A phenylalanine on one helix of the target, a STAS/SEC14 domain-containing protein from a Rhodospirillaceae bacterium, offered its ring to a cluster of binder side chains. Beside it, a methionine and a valine extended the greasy surface toward a tryptophan on a strand. The binder was a helical miniprotein of 63 residues. All structures and binding effects described here were computed, and none was observed in an experiment.

Target: MATTSFQIRIDLEVNCAFIRHIGQIGLAEVPESFDKILAHPKFRKGINILRDASEAVQPENYGYKFFQKDSPQRLAKYEQPFGNCKLAWVISNPREFAMVHQFTLARRLSEDTIERQPFKTIEAAKEWLNIPEDYEISYSE

Starting binder: SLYEWFKENYSPEIVEEFEESAERFIEEEEEEYEEEGEGEFTEEEREEILDEMVFIFIIFFLN

This is the structural model for those sequences.
């Protein structure tokens, strides 16, 4: 049985907030992780974001009871607080990556200040975010 | 379904962009699915794919 959780780390040396999703990823965990980043003492507007979903799993159910509890409008509120930044998603599951890739090929939905891009590996995401190859991401704090 | 709920709760522009991308994904998957001439996804299979894709779309692109 998969459990849901996430860990965060902010490192201003590389101007990045790191989020690692563990277990089942749901609609609630994404905004909760952003809320924690925004409340974090090291948060600064314009910080980049690396979301590591490589070990996360999809929910087993997609029925509207899964979504009835969470309002879709809550998910759109983060653009202004974060400002202009890059958000890398690390998605190792080939099926999920293929779905995300199709959305990336479409025209962008808005003039969003957050530039979102998926990657298959942490290394590719780090390169895109200008994080040194030898930088080790740690969630021990 | 999650897809029907999505259509009722999001703007036509967002839904249209989702649908264009989802149809492209389905077409490409059906080509692979037909390696032995299996044919198109059933309506039930399409509904499951659309529900999964709505979840992915909301999580990665509308958040």
């Amino acid at each position: 049985m998969a459990t849901t959780s996430f860990q965060i780390r902010i490192d201003l040396e590389v101007n990045c907030a790191f989020i690692r999703h563990i277990g089942q990823i749901g609609l609630a965990e994404v905004p909760e992780s952003f809320d924690k980043i925004l409340a974090h003492p090291k948060f600064r507007k314009g910080i980049n974001i690396l979301r590591d979903a490589s070990e996360a799993v999809q929910p087993e159910n997609y029925g509207y009871k899964f979504f009835q509890k969470d309002s879709p409008q809550r998910l759109a509120k983060y653009e202004q607080p974060f400002g202009n930044c890059k958000l890398a998603w690390v998605i190792s599951n080939p099926r999920e990556f293929a779905m995300v890739h199709q959305f990336t090929l479409a025209r962008r939905l808005s003039e969003d200040t957050i530039e979102r891009q998926p990657f298959k590996t942490i290394e590719a995401a780090k390169e895109w975010l200008n994080i040194p190859e030898d930088y080790e991401i740690s969630y021990s704090e | 379904s999650l897809y029907e709920w999505f259509k009722e709760n999001y703007s036509p522009e967002i839904v249209e962009e989702f649908e264009e991308s989802a149809e492209r994904f389905i077409e490409e998957e059906e080509e692979e699915y037909e390696e032995e001439g299996e044919g198109e996804f059933t309506e039930e299979e399409r509904e499951e794919i659309l529900d999964e894709m709505v979840f992915i779309f909301i999580i990665f692109f509308l958040n």

That phenylalanine was the target's Phe103. Each round edited the best binder so far, the incumbent, and was judged against it.

## Round 1: Phe60Leu

Phe60, on the binder's third helix, rested against the target's Trp89, Ile91 and Val100. Phe60Leu left the modelled interaction about as strong, and was not kept. Leucine lost Ile91 but held the other two and made a backbone hydrogen bond to target Arg116, suggesting that a smaller hydrophobic side chain could serve here.

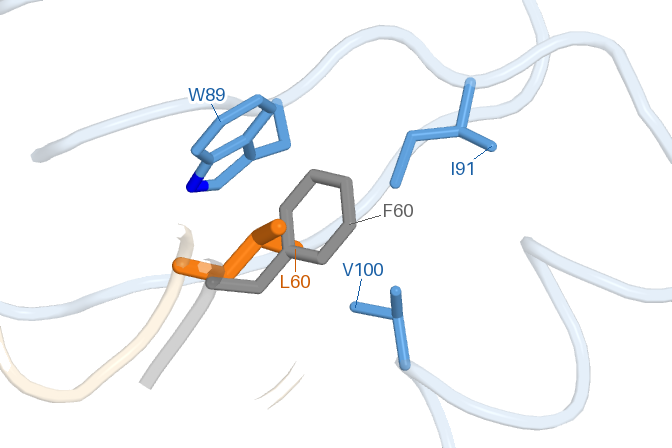
Phe60Leu beside target Trp89, Ile91 and Val100, with the old side chain gray, the new one orange and target residues blue. Here and below, any dashes link polar atoms that lie close in one sampled model; the text goes by what most predictions agree on, which may be fewer bonds.

## Round 2: Phe25Trp

Phe25Trp enlarged a ring on the binder's second helix that lay against target Ala98 and Met99. The variant ranked about the same, so the incumbent stayed. Tryptophan kept Met99 and exchanged Ala98 for Gln102, apparently an even trade.

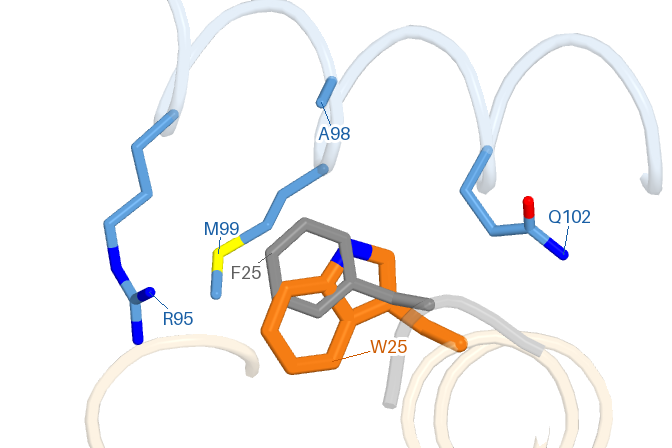
Phe25Trp with target Ala98, Met99 and Gln102.

## Round 3: Phe55Asn + Asn63Ser

Binder Phe55, on the third helix, touched target Ile25, Gly26, Pro59, Tyr62 and Phe66. The terminal Asn63 met target Val30 and Leu75, with a backbone hydrogen bond to Arg116. Together the edits made no clear difference in silico and were dropped. Both new residues only grazed the target, while binder Leu2 and Trp5 picked up target Tyr64, and binder Ile58 reached Phe67. These shifts may have offset the losses.

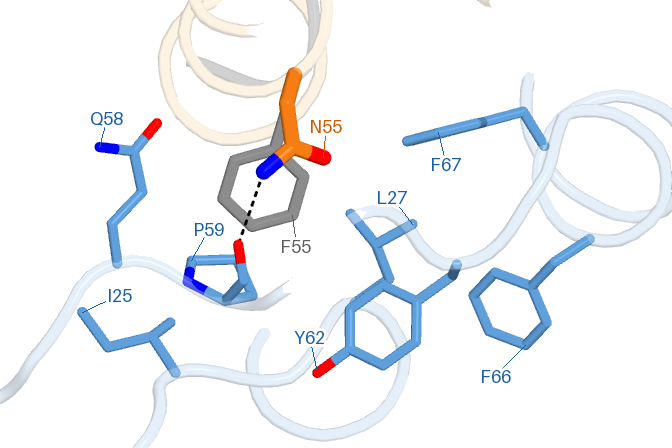
Phe55Asn with target Ile25, Pro59, Tyr62 and Phe66.

## Round 4: Leu2Val

Leu2Val shortened a side chain on the binder's first helix that leaned on target Tyr62 and Phe67. Predicted binding hardly moved, and leucine stayed. Valine still reached Phe67 and touched Gly63 in place of Tyr62, so the extra length seemed dispensable.

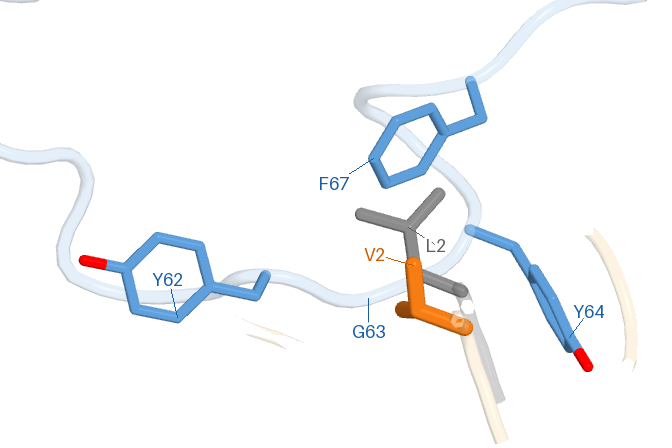
Leu2Val with target Tyr62, Gly63 and Phe67.

## Round 5: Ile56Glu + Phe60Asp

On the binder's third helix, Ile56 sat against target Met99, Val100 and Phe103, and Phe60 against Trp89, Ile91 and Val100. The pair of edits was predicted to impair binding severely and was rejected. The variant could not be placed reliably on the target, leaving no new contacts to interpret. Carboxylates are costly to strip of water and bury against nonpolar groups, which is the likely explanation, although neither edit was tested alone.

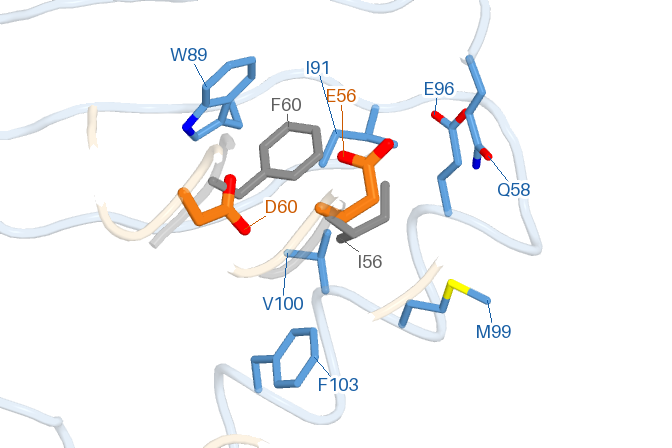
Ile56Glu + Phe60Asp laid onto the earlier design's pose, with target Trp89, Ile91, Met99, Val100 and Phe103.

## Round 6: Asn63Tyr

Asn63Tyr put a ring at the binder's tail, where asparagine touched target Val30 and Leu75 and its backbone bonded to Arg116. It performed on a par with the incumbent in silico and was set aside. Tyrosine kept those contacts and added target Pro31 and Tyr78. Elsewhere some contacts lapsed and binder Glu52 came near the like charge of target Glu96, possibly cancelling any gain.

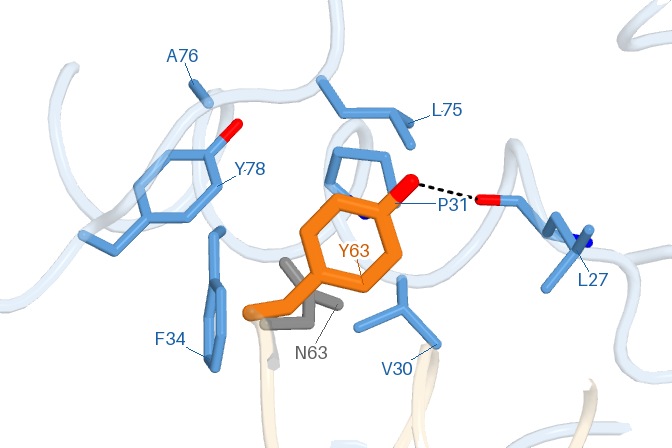
Asn63Tyr with target Val30, Pro31, Leu75 and Tyr78.

## Round 7: Ser21Gln

Ser21, on the binder's second helix, touched only target Phe103. With Ser21Gln the modelled interaction got stronger, and the variant became the incumbent. Glutamine retained Phe103, reached Ala106 and hydrogen-bonded to target Gln102. Its longer arm and polar tip plausibly suited this partly polar edge of the site.

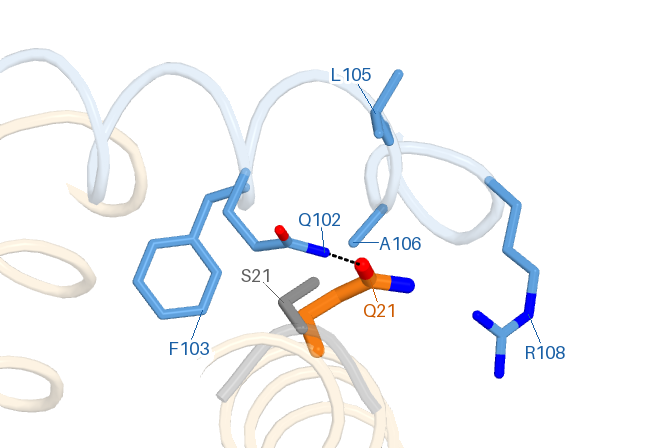
Ser21Gln with target Gln102, Phe103 and Ala106.

## Round 8: Gln21Gly + Phe55Pro

Binder Gln21 held the contacts just described, and Phe55 now lay across target Ile25, Gly26, Leu27, Gln58, Pro59 and Tyr62. The double variant outperformed the incumbent in silico, and both edits were carried forward. Glycine merely brushed the target, and proline touched Phe67 alone. Meanwhile binder Glu17 formed a salt bridge with target Arg107, and Glu20 met Ala106.

Glycine and proline usually destabilize helices, and their own contacts did not explain the gain. Removing bulk may have let the binder settle differently, but neither edit could be credited separately. Evidently the Gln21 hydrogen bond was not indispensable.

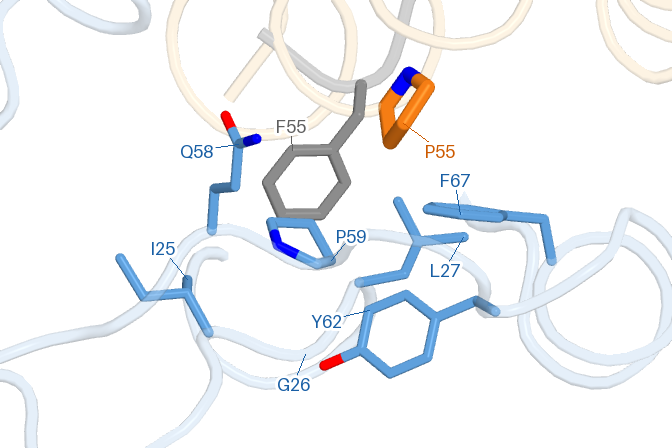
Phe55Pro with target Ile25, Leu27, Pro59, Tyr62 and Phe67.

## Round 9: Phe57Tyr

Phe57Tyr added a hydroxyl to a ring on the binder's third helix that met target Phe103. The ranking was essentially unchanged, and the edit was not adopted. Tyrosine kept the same partner, so the ring probably did the work in both versions.

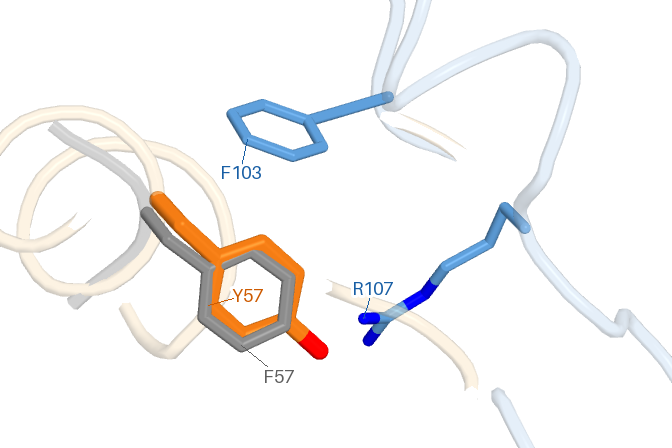
Phe57Tyr with target Phe103 and Arg107.

## Round 10: Glu28Val

Glu28, on the binder's second helix, had begun with a hydrogen bond to target Gln102 but by now scarcely reached it. Glu28Val was predicted neither to improve nor to impair binding, and glutamate remained. Valine was just as marginal a contact, which suggested that the charge contributed little.

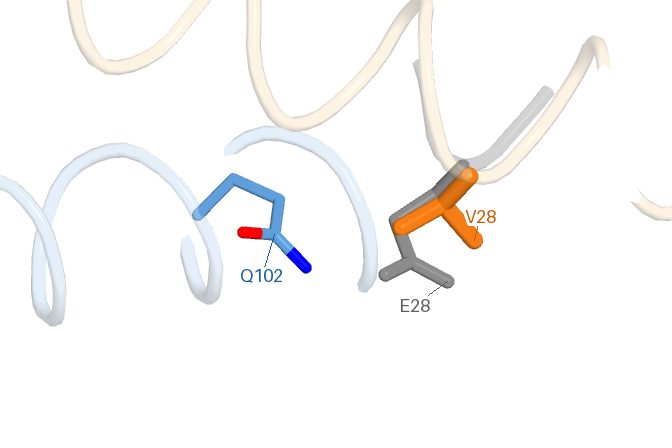
Glu28Val with target Gln102.

## Round 11: Phe61Ile

Near the end of the binder's third helix, Phe61 pressed against target Phe103, Thr104 and Arg107. Phe61Ile ranked better and gave the new incumbent. Isoleucine kept Phe103 and Arg107 but released Thr104. Binder Ile56 regained Phe103, while binder Arg24 lost its hydrogen bond to target Gln102 and its contact with Leu105. A more compact hydrophobic side chain may have let the helix fit more snugly around Phe103.

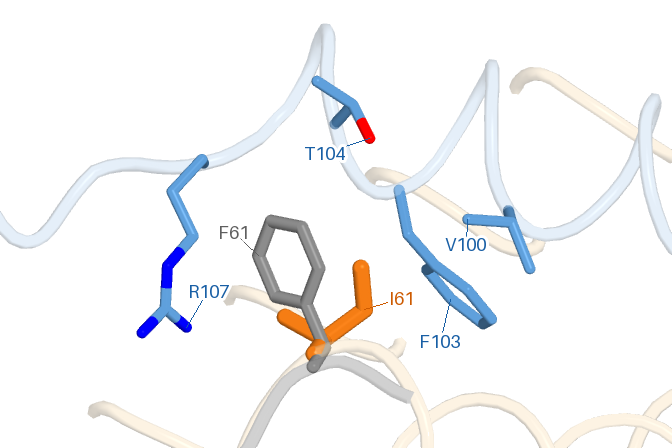
Phe61Ile with target Phe103, Thr104 and Arg107.

## Round 12: Glu52Met + Ile56Tyr

On the binder's third helix, Glu52 formed a salt bridge with target Arg95 and touched Met99, while Ile56 met Glu96, Met99 and Phe103. The combined edits left predicted binding level and were discarded. Methionine kept only Met99. Tyrosine left Phe103, stayed with Met99, reached target Pro59 and Glu60, and hydrogen-bonded to Glu96. Those additions may have balanced the lost salt bridge.

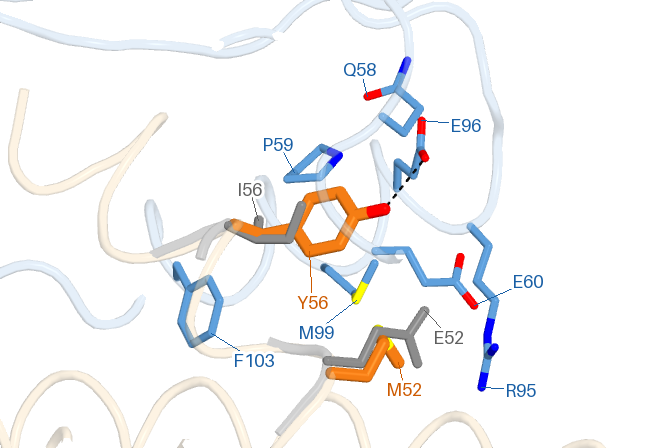
Glu52Met + Ile56Tyr with target Pro59, Arg95, Glu96, Met99 and Phe103.

## Round 13: Glu28His

Glu28His changed the binder residue that hovered at the limit of contact with target Gln102. The variant ranked alongside the incumbent without replacing it. Histidine, like valine and glutamate, only skimmed Gln102, so this position probably lay too far out to matter much.

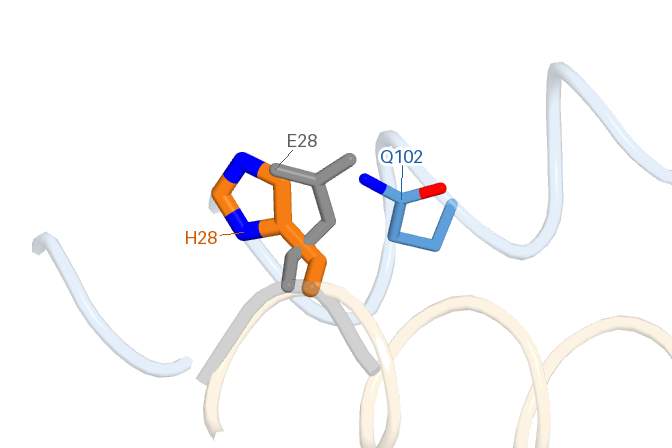
Glu28His with target Gln102.

## Round 14: Trp5Glu

Trp5, on the binder's first helix, rested on target Phe67. Trp5Glu produced no appreciable change in the modelled interaction, and tryptophan was retained. Glutamate still touched Phe67, which binder Tyr10 and Val54 now also reached. These neighbours may have compensated, and a charge at this rim could presumably stay in water.

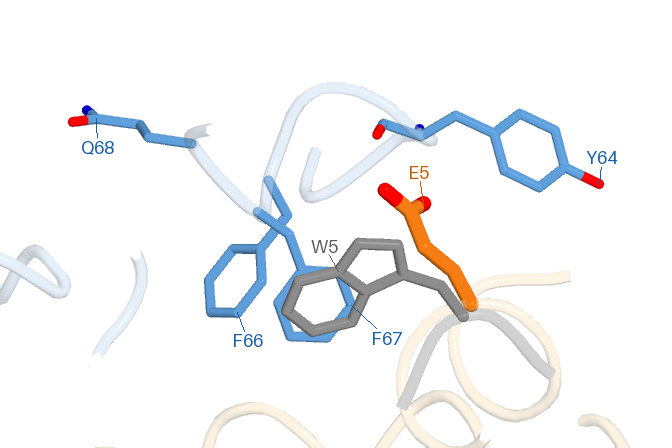
Trp5Glu with target Tyr64, Phe67 and Gln68.

## Round 15: Asn9Glu

Asn9Glu added a charge to the binder's first helix, where asparagine had no lasting contact with the target. In silico it was a draw, and the incumbent stood. Glutamate found no stable partner either, consistent with a position outside the interface.

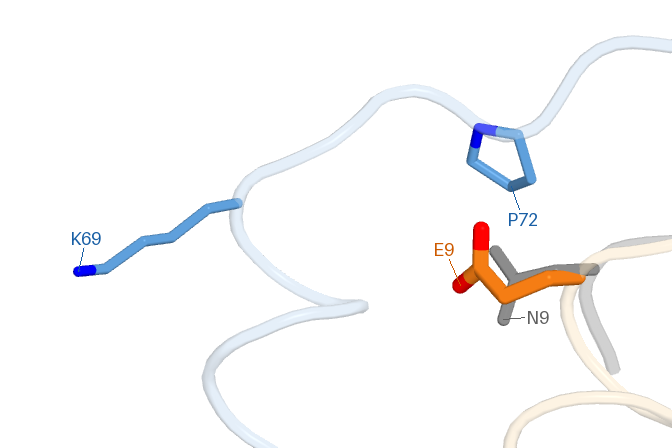
Asn9Glu with target Lys69 and Pro72.

## Round 16: Ile58Phe

Ile58, on the binder's third helix, lay against target Leu27. Ile58Phe ranked no better or worse and was left behind. The ring met target Phe67 instead, and binder Tyr10 gained a hydrogen bond to the backbone of target Gln68. One hydrophobic partner seemed to substitute for another without net benefit.

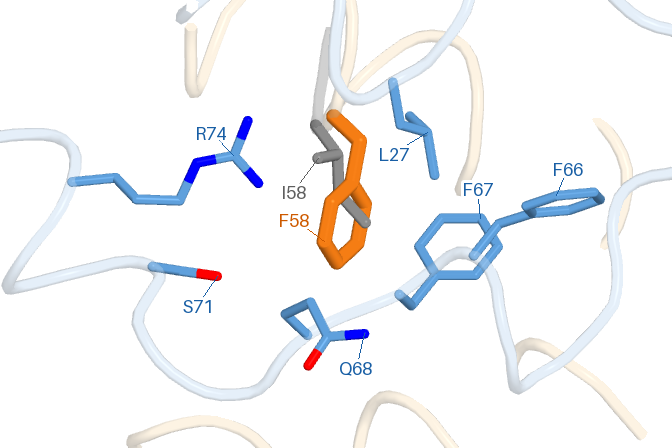
Ile58Phe with target Leu27, Phe67 and Gln68.

## Round 17: Tyr33Arg + Ile56Val

Tyr33, on the binder's second helix, made no persistent target contact, whereas Ile56 touched target Glu96, Met99 and Phe103. Predicted binding held steady with both edits, and neither was kept. Arginine also stayed clear of the target. Valine lost Glu96 but preserved Met99 and Phe103, probably the more useful partners for a small nonpolar side chain.

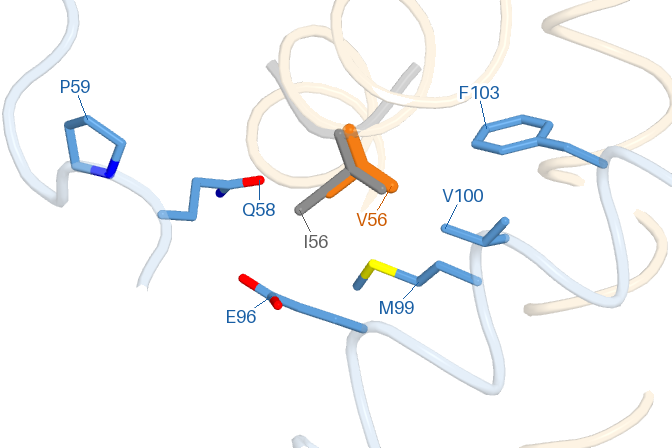
Ile56Val with target Glu96, Met99 and Phe103.

## Round 18: Phe25Ile

Phe25, on the binder's second helix, now covered target Ala98, Met99 and Gln102. With Phe25Ile the modelled interaction got weaker, so phenylalanine stayed. Isoleucine gave up Ala98 and reached Phe103, while binder Ile56 lost Phe103 and binder Arg24 lost its contact with Gln102. Tryptophan had also given up Ala98 without penalty, so the likelier cause was the loss of a broad, flat ring.

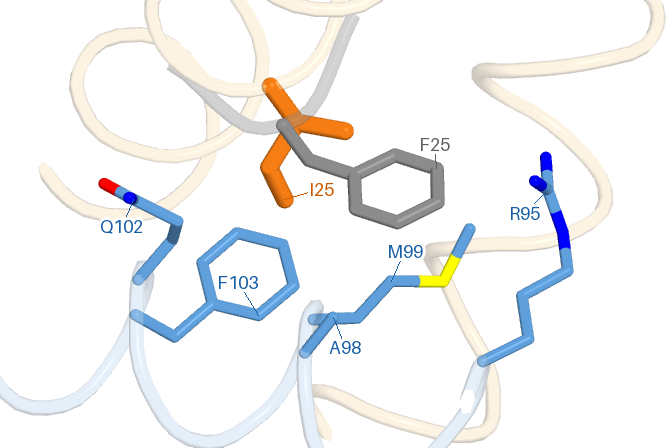
Phe25Ile with target Ala98, Met99, Gln102 and Phe103.

## The resulting design

The best design was the incumbent from round 11, carrying Ser21Gly + Phe55Pro + Phe61Ile relative to the start. It ranked far better than the starting binder, and its interface was predicted with confidence.

Final binder: SLYEWFKENYSPEIVEEFEEGAERFIEEEEEEYEEEGEGEFTEEEREEILDEMVPIFIIFILN

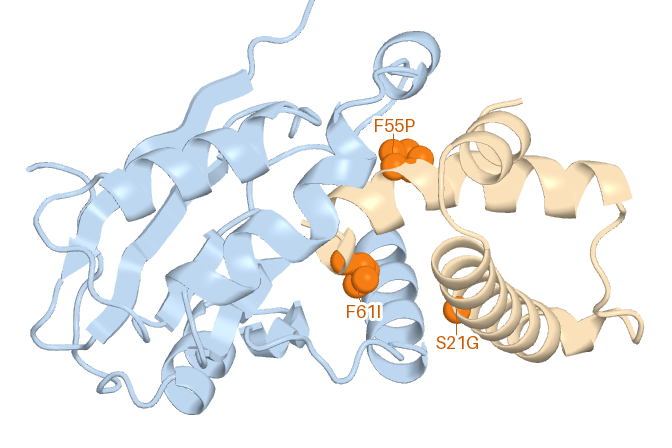
The whole final complex, with the target pale blue, the binder pale orange and side chains that differ from the start as orange spheres.

The predictions favored a hydrophobic centre. Binder Phe18, Met53, Ile56, Phe57 and Ile61 surrounded target Phe103, and binder Phe60 covered target Trp89, Ile91 and Val100. Among binder positions, 61 did better with isoleucine than phenylalanine, whereas 25, over target Met99, preferred an aromatic ring to isoleucine. Position 60 accepted leucine, and 56 accepted valine or tyrosine alongside other edits. Position 21 did well with glutamine, and better still with glycine when paired with proline at 55.

Around that centre, the favored design set acids against target arginines: binder Glu16 and Glu20 with Arg108, Glu17 with Arg107, and Glu29 and Glu52 with Arg95. No round isolated the value of these salt bridges. Binder positions 2, 5, 9, 28, 33, 58 and 63 were indifferent to the replacements tried, and added contacts alone did not guarantee a better rank. Above all, the predictions argued against placing acids at binder positions 56 and 60 together, and also against trading the ring at 25 for isoleucine.